# Side-chain changes in a minibinder against Elongator complex protein 6

The target, Elongator complex protein 6 from Vespidae (possibly a single domain of it): MATSMDSICNTIGIDRVDMRERMVLIEEQHDCDANFLVNALISNALKKDYGICFVLFHNTFSHYHNVGMRIGYNLMTLKEKGKVALVEPMKELMHNINEICTDTDTMDVGNRIFSDLCIKVSDNSKDNRFDGMTVVDNMFKLLRDSYDKVASQNKTVLIIIEDISHLSDLGLSLRDSMYYVRYIRSLMESHPMTQLCVTVHTYHNDPQNCILDFISNNLKYMADLVLIAEPLVTGHSSDASGKVTVCWNVDSIRSEYHWTEKMTYLYKLLDWHVKIFAPGATTFVT

The starting minibinder, 63 residues long: NKLKKLEKEIKNIKKVLKKLKKRLKKANKKGDKDRVKFLKFLIRVAKLALKRTIREWKEAKAQ

The two are predicted to dock like this:
């Protein structure tokens, strides 16, 4: 697993590029598994002695811990030491719902005291209503608090937002979702030792999920590195699990390493490691 | 132990979902659009939290 992560980092180029102040977007198209790219970024950051701030919407911390143990690092121990911080927005929001629902449904609960995380109270309307920007402000506050803890002990911090598509599942608008990212970019601008990774899951041209395409396209414009994982059209290759396209959006970086605008590779997910290779390096069976 | 805690949490989230769905039904009858929107948001949160907690339980059980 550790050798696989080194190979992946070398192939996408992050082992050679100073990723501080840089944003990586990982787009996982439906029917493929791009999580190995997140683990490559984690592995690279830990080798460079970065702190990590996790914001986990989709996978669990246990998942990343179990994978890390196979790669050769202990995220649980690193969290106890203050090198890793964890934000679980669904857990935080659910805690607030639990407080609301411990009552036997008194009228006073309906009028008042929901957590600051999800509610705006209006003087001129009914007591409580959903306000997407209030949710965004409070999610950012949770991230900022966790980031500050890690940054107090670590010069360089990697922020991982995994997976921003869940903001759509919560009913947040495109505007609200993009404000969340803009707040994080503003944090990075005032903290020049910070690196950002955002993952998004897309369904590619599915009208029911078009907001995710808009989110992903906006993020691609903002990112310095875009990694796009796609399923194989054939779906029946024993030699490959999927395709990853590497797009460095910074001209000076591409020129320095003689990279093209898009570099495409195949990957194979195996029980204990991931292989990544150029398309002509293996037999491709359809 | 961890499995007991996760099982209790799963049961609690399911109970909360039942309560939220009842309140949503009542809010729909009253035509309270703001409260309907708010309760739908809370239900989405609870459903996502439940999925994640079940995943944690499965991971802990496989240990």
């Amino acid at each position: 697993m550790a050798t696989s992560m080194d190979s992946i980092c070398n192939t996408i180029g992050i082992d050679r590029v100073d990723m501080r102040e840089r944003m990586v977007l990982i787009e996982e198209q439906h029917d493929c598994d791009a999580n190995f790219l997140v683990n490559a970024l984690i592995s690279n950051a830990l080798k460079k002695d970065y702190g990590i701030c996790f914001v986990l919407f989709h996978n669990t911390f246990s998942h990343y811990h179990n994978v890390g143990m196979r790669i050769g690092y202990n995220l649980m121990t690193l969290k106890e030491k203050g090198k890793v911080a964890l934000v679980e927005p669904m857990k935080e929001l659910m805690h607030n719902i639990n407080e609301i629902c411990t009552d036997t449904d008194t009228m006073d609960v309906g009028n008042r005291i929901f957590s600051d995380l999800c509610i705006k109270v209006s003087d001129n309307s009914k007591d409580n209503r959903f306000d997407g920007m209030t949710v965004v402000d409070n999610m950012f506050k949770l991230l900022r608090d966790s980031y500050d803890k890690v940054a107090s002990q670590n010069k360089t911090v990697l922020i991982i937002i995994e997976d921003i598509s869940h903001l759509s599942d919560l009913g947040l608008s495109l505007r609200d979702s993009m404000y969340y990212v803009r707040y994080i970019r503003s944090l990075m601008e005032s903290h020049p030792m910070t690196q950002l990774c955002v993952t998004v899951h897309t369904y590619h041209n599915d009208p029911q999920n078009c907001i995710l395409d808009f989110i992903s396209n906006n993020l691609k414009y903002m990112a310095d590195l875009v990694l796009i994982a796609e399923p194989l059209v054939t779906g029946h290759s024993s030699d490959a699990s999927g395709k990853v396209t590497v797009c460095w959006n910074v001209d000076s970086i591409r020129s320095e390493y003689h990279w093209t605008e898009k570099m495409t590779y195949l990957y194979k997910l195996l029980d204990w490691h991931v292989k990544i290779f150029a398309p002509g390096a293996t037999t491709f069976v359809t | 132990n961890k499995l007991k805690k996760l099982e209790k949490e799963i049961k609690n989230i399911k109970k909360v979902l039942k309560k939220l769905k009842k309140r949503l039904k009542k809010a729909n009858k009253k035509g309270d659009k703001d409260r309907v929107k708010f309760l739908k948001f809370l239900i989405r949160v609870a459903k996502l939290a439940l999925k994640r907690t079940i995943r944690e339980w499965k991971e802990a059980k496989a240990q």

The site is largely helical. Target residues Met90, Leu93, Met94, Ile97 and Leu170 form a hydrophobic surface, flanked by a patch around Phe114, Ile119 and Phe130 and by a more polar region that includes His58, Thr60 and Glu88. The binder meets this site with two helices.

All structures and binding effects here are computed rather than measured, so they may be mistaken. Each mutant is built from and compared with the reference, the best design up to that point.

## D32G

Q: Binder Asp32 sits in a loop and only grazes target Lys126. Is D32G likely to make the binder stickier toward the target?

A: No, predicted binding is about the same, and the reference stays. Gly32 has no lasting contact with the target, which suggests that the aspartate contributes little despite the nearby opposite charge.

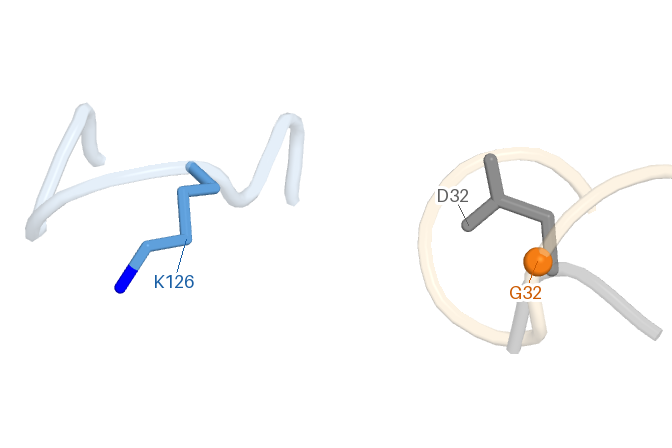
D32G beside target Lys126, with the old side chain in gray, the new residue in orange and the target's in blue. Here and below, any dashes link polar atoms that lie close in one sampled model; the description keeps to bonds found in a majority of the models.

## K37R

Q: Binder Lys37, in helix 2, brushes target Phe130. Does K37R damage binding?

A: It doesn't; modelled binding is stable, and the change is not kept. Arg37 rests against Phe130, as a flat guanidinium group can against a ring. Elsewhere, binder Lys19 gains packing with target Cys101 while binder Glu56 loses it with target Thr60, so small effects may cancel.

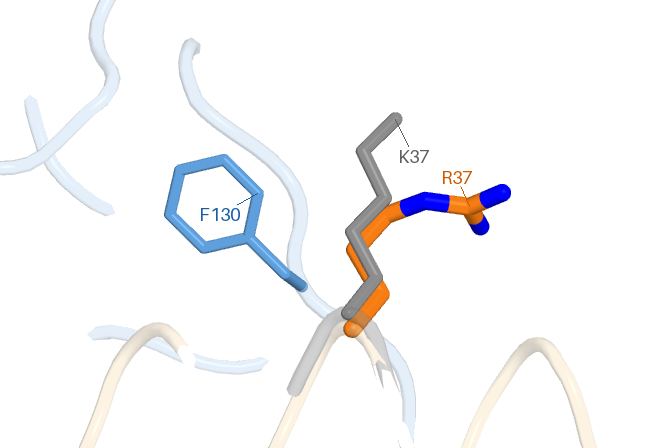
K37R with target Phe130.

## F41W and R52W

Q: In helix 2, binder Phe41 lies against target Cys118, Phe130, Val135 and Leu170. Binder Arg52 touches target Phe57 and Met90, hydrogen-bonds to the His58 and Asn59 backbone, and forms a salt bridge with Glu88. Does combining F41W and R52W gain or lose affinity?

A: Neither; predicted affinity is conserved, and the reference stands. Trp41 retains Phe130 and Val135 and hydrogen-bonds to the Leu170 backbone. Trp52 spreads over target Leu56 through Thr60, plus Glu88, Met90 and Lys91. Broader packing may offset the loss of arginine's polar bonds, but the two changes cannot be judged separately.

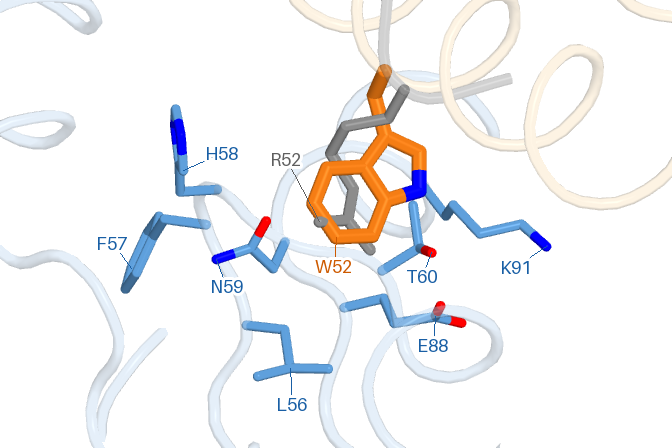
R52W with target Leu56 through Thr60, Glu88 and Lys91.

## V45F

Q: Binder Val45, midway along helix 2, nestles among target Leu93, Ile97 and Leu170. Is the effect of V45F on affinity enhancing, neutral or detrimental?

A: Strongly detrimental in the prediction, so the change is dropped. The mutant cannot be placed reliably on the target, leaving its contacts uncertain. A phenyl ring is probably too bulky for this hollow.

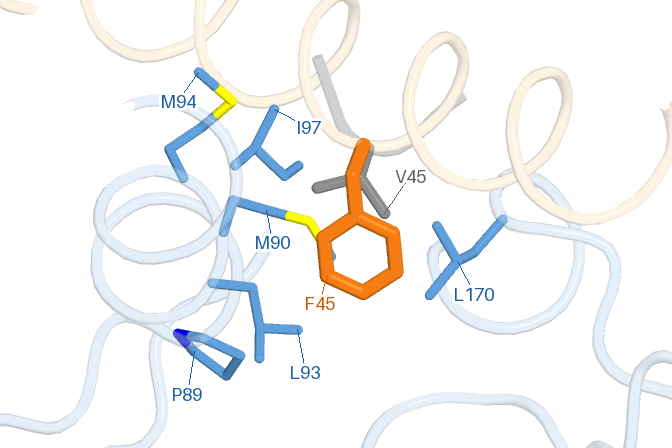
V45F with target Pro89, Met90, Leu93, Met94, Ile97 and Leu170.

## K19L

Q: Binder Lys19, in helix 1, hydrogen-bonds to the backbone of target Cys101. Is the K19L mutant worse at binding than the reference?

A: No, they are predicted to be comparable, and lysine stays. Leu19 replaces the hydrogen bond with nonpolar contact to the same cysteine, apparently an even trade.

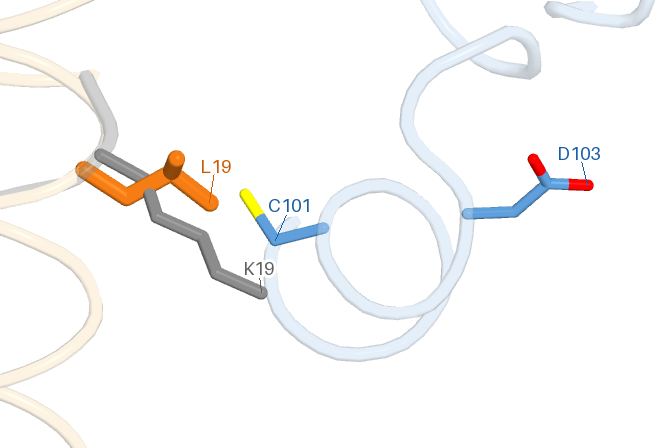
K19L with target Cys101 and Asp103.

## A46L

Q: Binder Ala46, in helix 2, lies just within reach of target Met94 and Ile97. Is A46L likely to make the binder stickier?

A: No, it is predicted to be far less sticky, and alanine stays. Leu46 presses against both residues, but binder Val16, Phe38 and Arg52 lose their packing with target Met94, Arg129 and Met90, respectively. The larger side chain may act as a wedge that disturbs the surrounding fit.

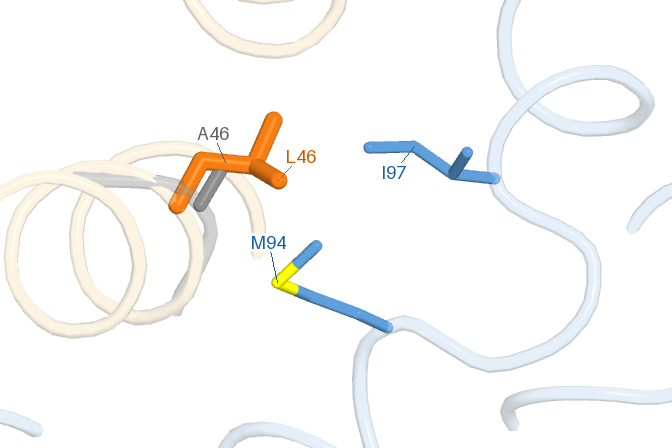
A46L with target Met94 and Ile97.

## A49I and R55S

Q: In helix 2, binder Ala49 touches target Met94, while binder Arg55 hydrogen-bonds to the backbone of target His58 and leans on Thr60. Do A49I and R55S together damage binding?

A: They do; computed binding suffers greatly, and both are dropped. Ile49 reaches target Met90 and Lys91 as well as Met94, but binder Leu48 and Arg52 lose Met90, and Ser55 makes no stable contact. Crowding by the branched isoleucine, loss of the arginine's interactions, or both could be responsible.

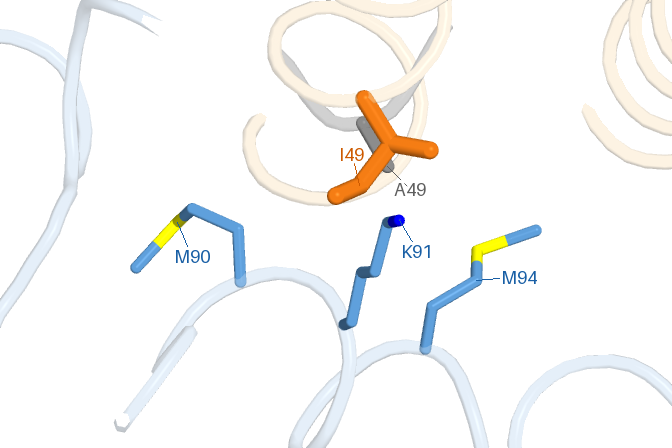
A49I with target Met90, Lys91 and Met94.

## V45L

Q: Binder Val45 contacts target Leu93, Ile97 and Leu170. Does the V45L mutant gain or lose affinity compared with the reference?

A: Neither; modelled affinity is conserved, and valine stays. Leu45 keeps those partners and adds target Met90, which binder Arg52 gives up. Set beside V45F, this suggests room for a somewhat larger aliphatic group, though not for a rigid ring.

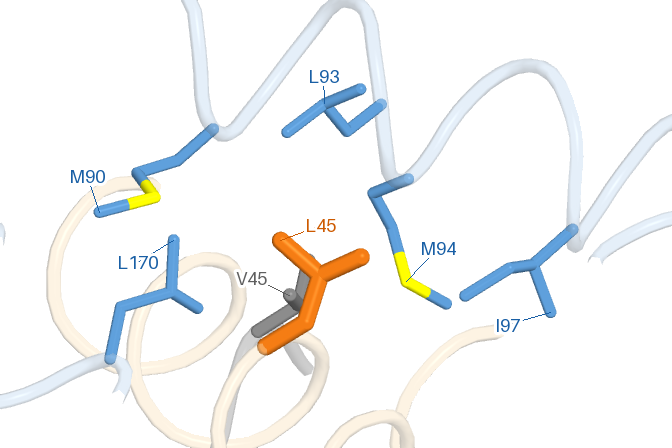
V45L with target Met90, Leu93, Met94, Ile97 and Leu170.

## F38I

Q: Binder Phe38, early in helix 2, rests on target Ile119 and Arg129. Is F38I enhancing, neutral or detrimental for affinity?

A: Enhancing, by prediction, and this mutant becomes the reference. Ile38 keeps Ile119 and exchanges Arg129 for target Phe114 and Phe130. Binder Leu42 also reaches Phe114, and binder Arg44 meets target Gly171. Removing the ring may let the helix settle more snugly.

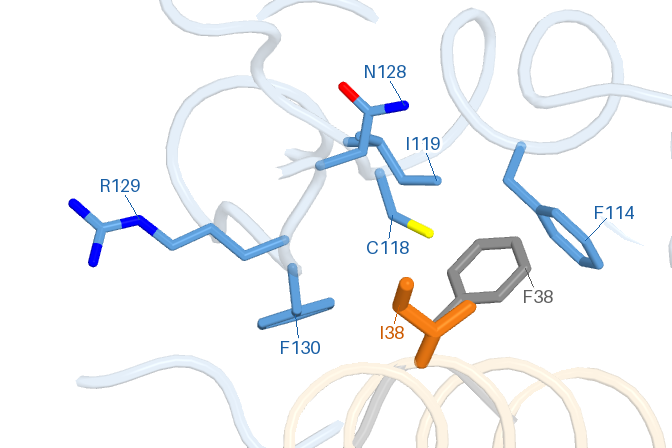
F38I with target Phe114, Cys118, Ile119 and Asn128 through Phe130.

## L42M

Q: Binder Leu42, in helix 2, now sits against target Ile97 and Phe114. Is the L42M mutant worse at binding than the reference?

A: No, their computed binding is comparable, and leucine stays. Met42 holds both partners and adds target Ile100. Either hydrophobic side chain seems to fill the space adequately.

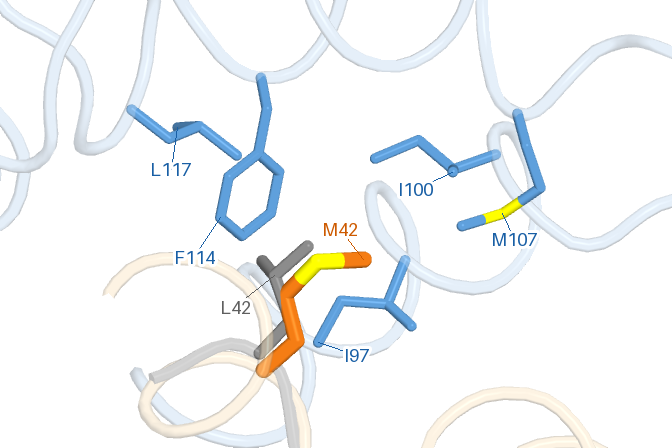
L42M with target Ile97, Ile100, Met107, Phe114 and Leu117.

## I38E

Q: Binder Ile38 touches target Phe114, Ile119 and Phe130. Is I38E likely to make the binder stickier?

A: No, stickiness is expected to be unchanged, and isoleucine stays. Glu38 hydrogen-bonds to the backbone of target Ser115 and lies along Cys118 and Ile119. Because a charged residue does about as well, the earlier gain may owe more to shedding phenylalanine's bulk than to isoleucine's hydrophobicity.

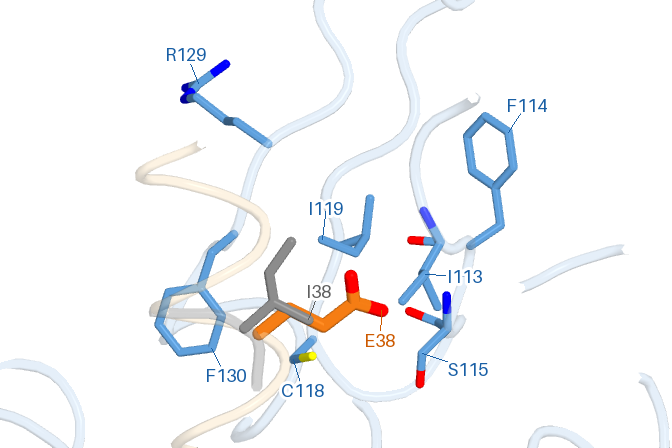
I38E with target residues including Phe114, Ser115, Cys118, Ile119 and Phe130.

## N12S and A49M

Q: Binder Asn12, in helix 1, hydrogen-bonds to target Asn98, and binder Ala49 now touches target Met90 and Met94. Do N12S and A49M together damage binding?

A: They don't; predicted binding is stable, and neither is kept. Ser12 loses steady contact, while Met49 keeps both methionines and adds target Lys91. Flexible methionine may fit where space is limited, although opposing effects of the two changes cannot be excluded.

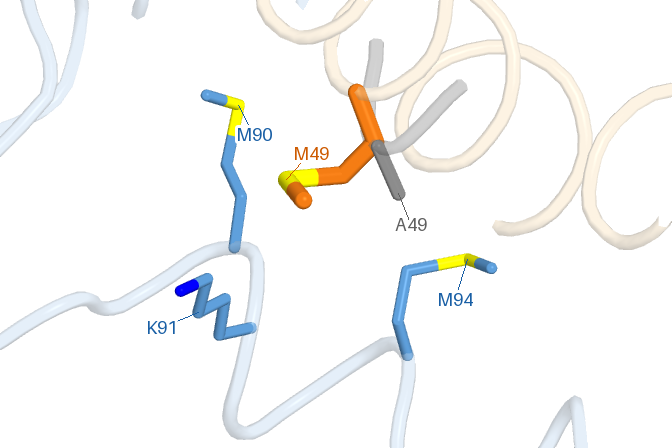
A49M with target Met90, Lys91 and Met94.

## R52Y and T53Q

Q: In helix 2, binder Arg52 touches target Leu56, hydrogen-bonds to the backbone of Phe57, His58 and Asn59, and pairs with Glu88. Binder Thr53 skims target Lys91. Does combining R52Y and T53Q gain or lose affinity?

A: It gains predicted affinity, and both changes join F38I in the reference. Tyr52 lies against target Leu56, Phe57, His58, Thr60, Glu88 and Lys91 and hydrogen-bonds to Glu88, while Gln53 settles against Lys91. Binder Glu56 and Glu59 shift toward target Ser62. Tyrosine may help by combining broad packing with a polar bond that Trp52 lacks, but neither change is tested alone.

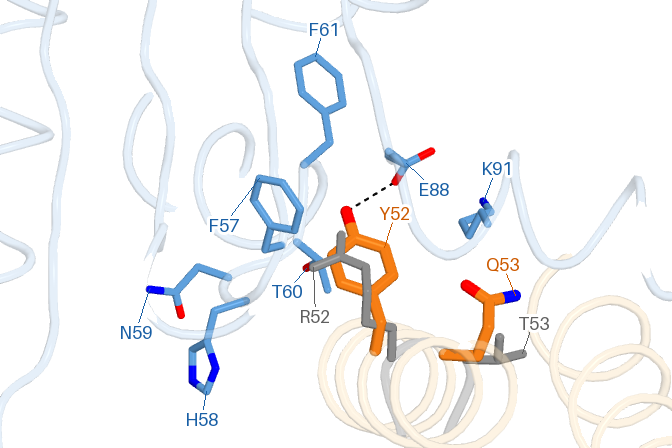
R52Y and T53Q with target Phe57 through Phe61, Glu88 and Lys91.

## N12H

Q: Binder Asn12 still hydrogen-bonds to target Asn98. Is the N12H mutant worse at binding than the reference?

A: No, they are modelled as comparable, and asparagine stays. His12 preserves the bond, probably because histidine can also donate or accept one.

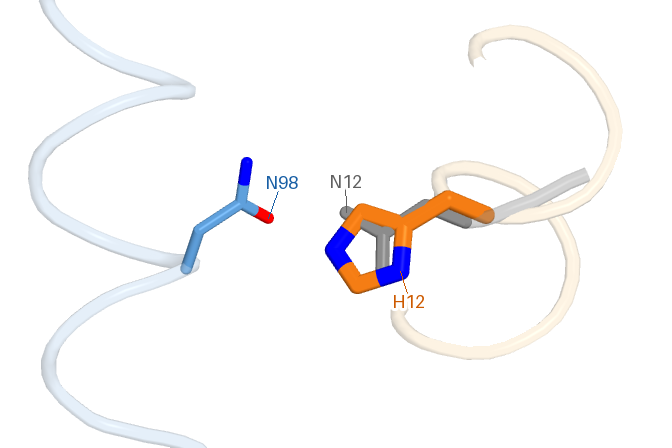
N12H with target Asn98.

## What this target wants from a binder

The best design overall carries F38I, R52Y and T53Q: NKLKKLEKEIKNIKKVLKKLKKRLKKANKKGDKDRVKILKFLIRVAKLALKYQIREWKEAKAQ

It is predicted to bind far better than the starting design, and its interface is modelled with confidence.

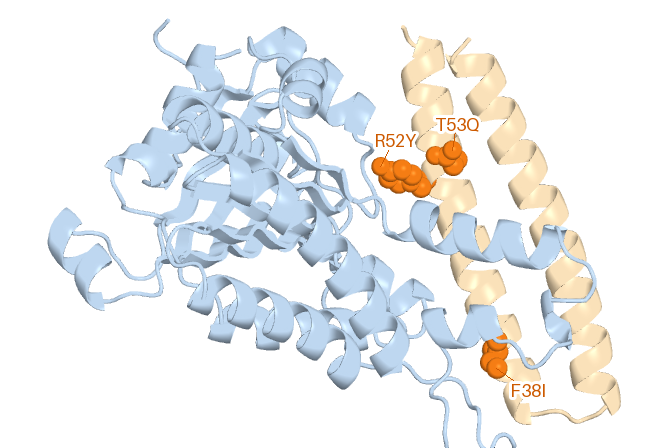
The whole final complex, with the target in pale blue, the binder in pale orange and the side chains that differ from the start as orange spheres.

The predictions favor a hydrophobic face on helix 2. Binder Leu42, Val45, Leu48 and Ala49 cover the target's central surface, while binder Phe41 meets target Cys118, Phe130 and Val135. From helix 1, binder Ile13 and Val16 add contact with target Met94, and asparagine or histidine at binder position 12 bonds to target Asn98.

Within the binder, the predictions favor leucine or methionine at 42, valine or leucine at 45, and a small residue at 46. At 38, isoleucine is preferred to phenylalanine, and glutamate does about as well as isoleucine. Near target Glu88 and Lys91, they favor binder Tyr52 together with Gln53, with binder Arg55 bonding to the backbone of the adjacent target loop.

They argue against a phenyl ring at 45, leucine at 46, and isoleucine at 49 combined with serine at 55. Extra contact at one position is a poor guide on its own, since a larger side chain can cost its neighbors their fit.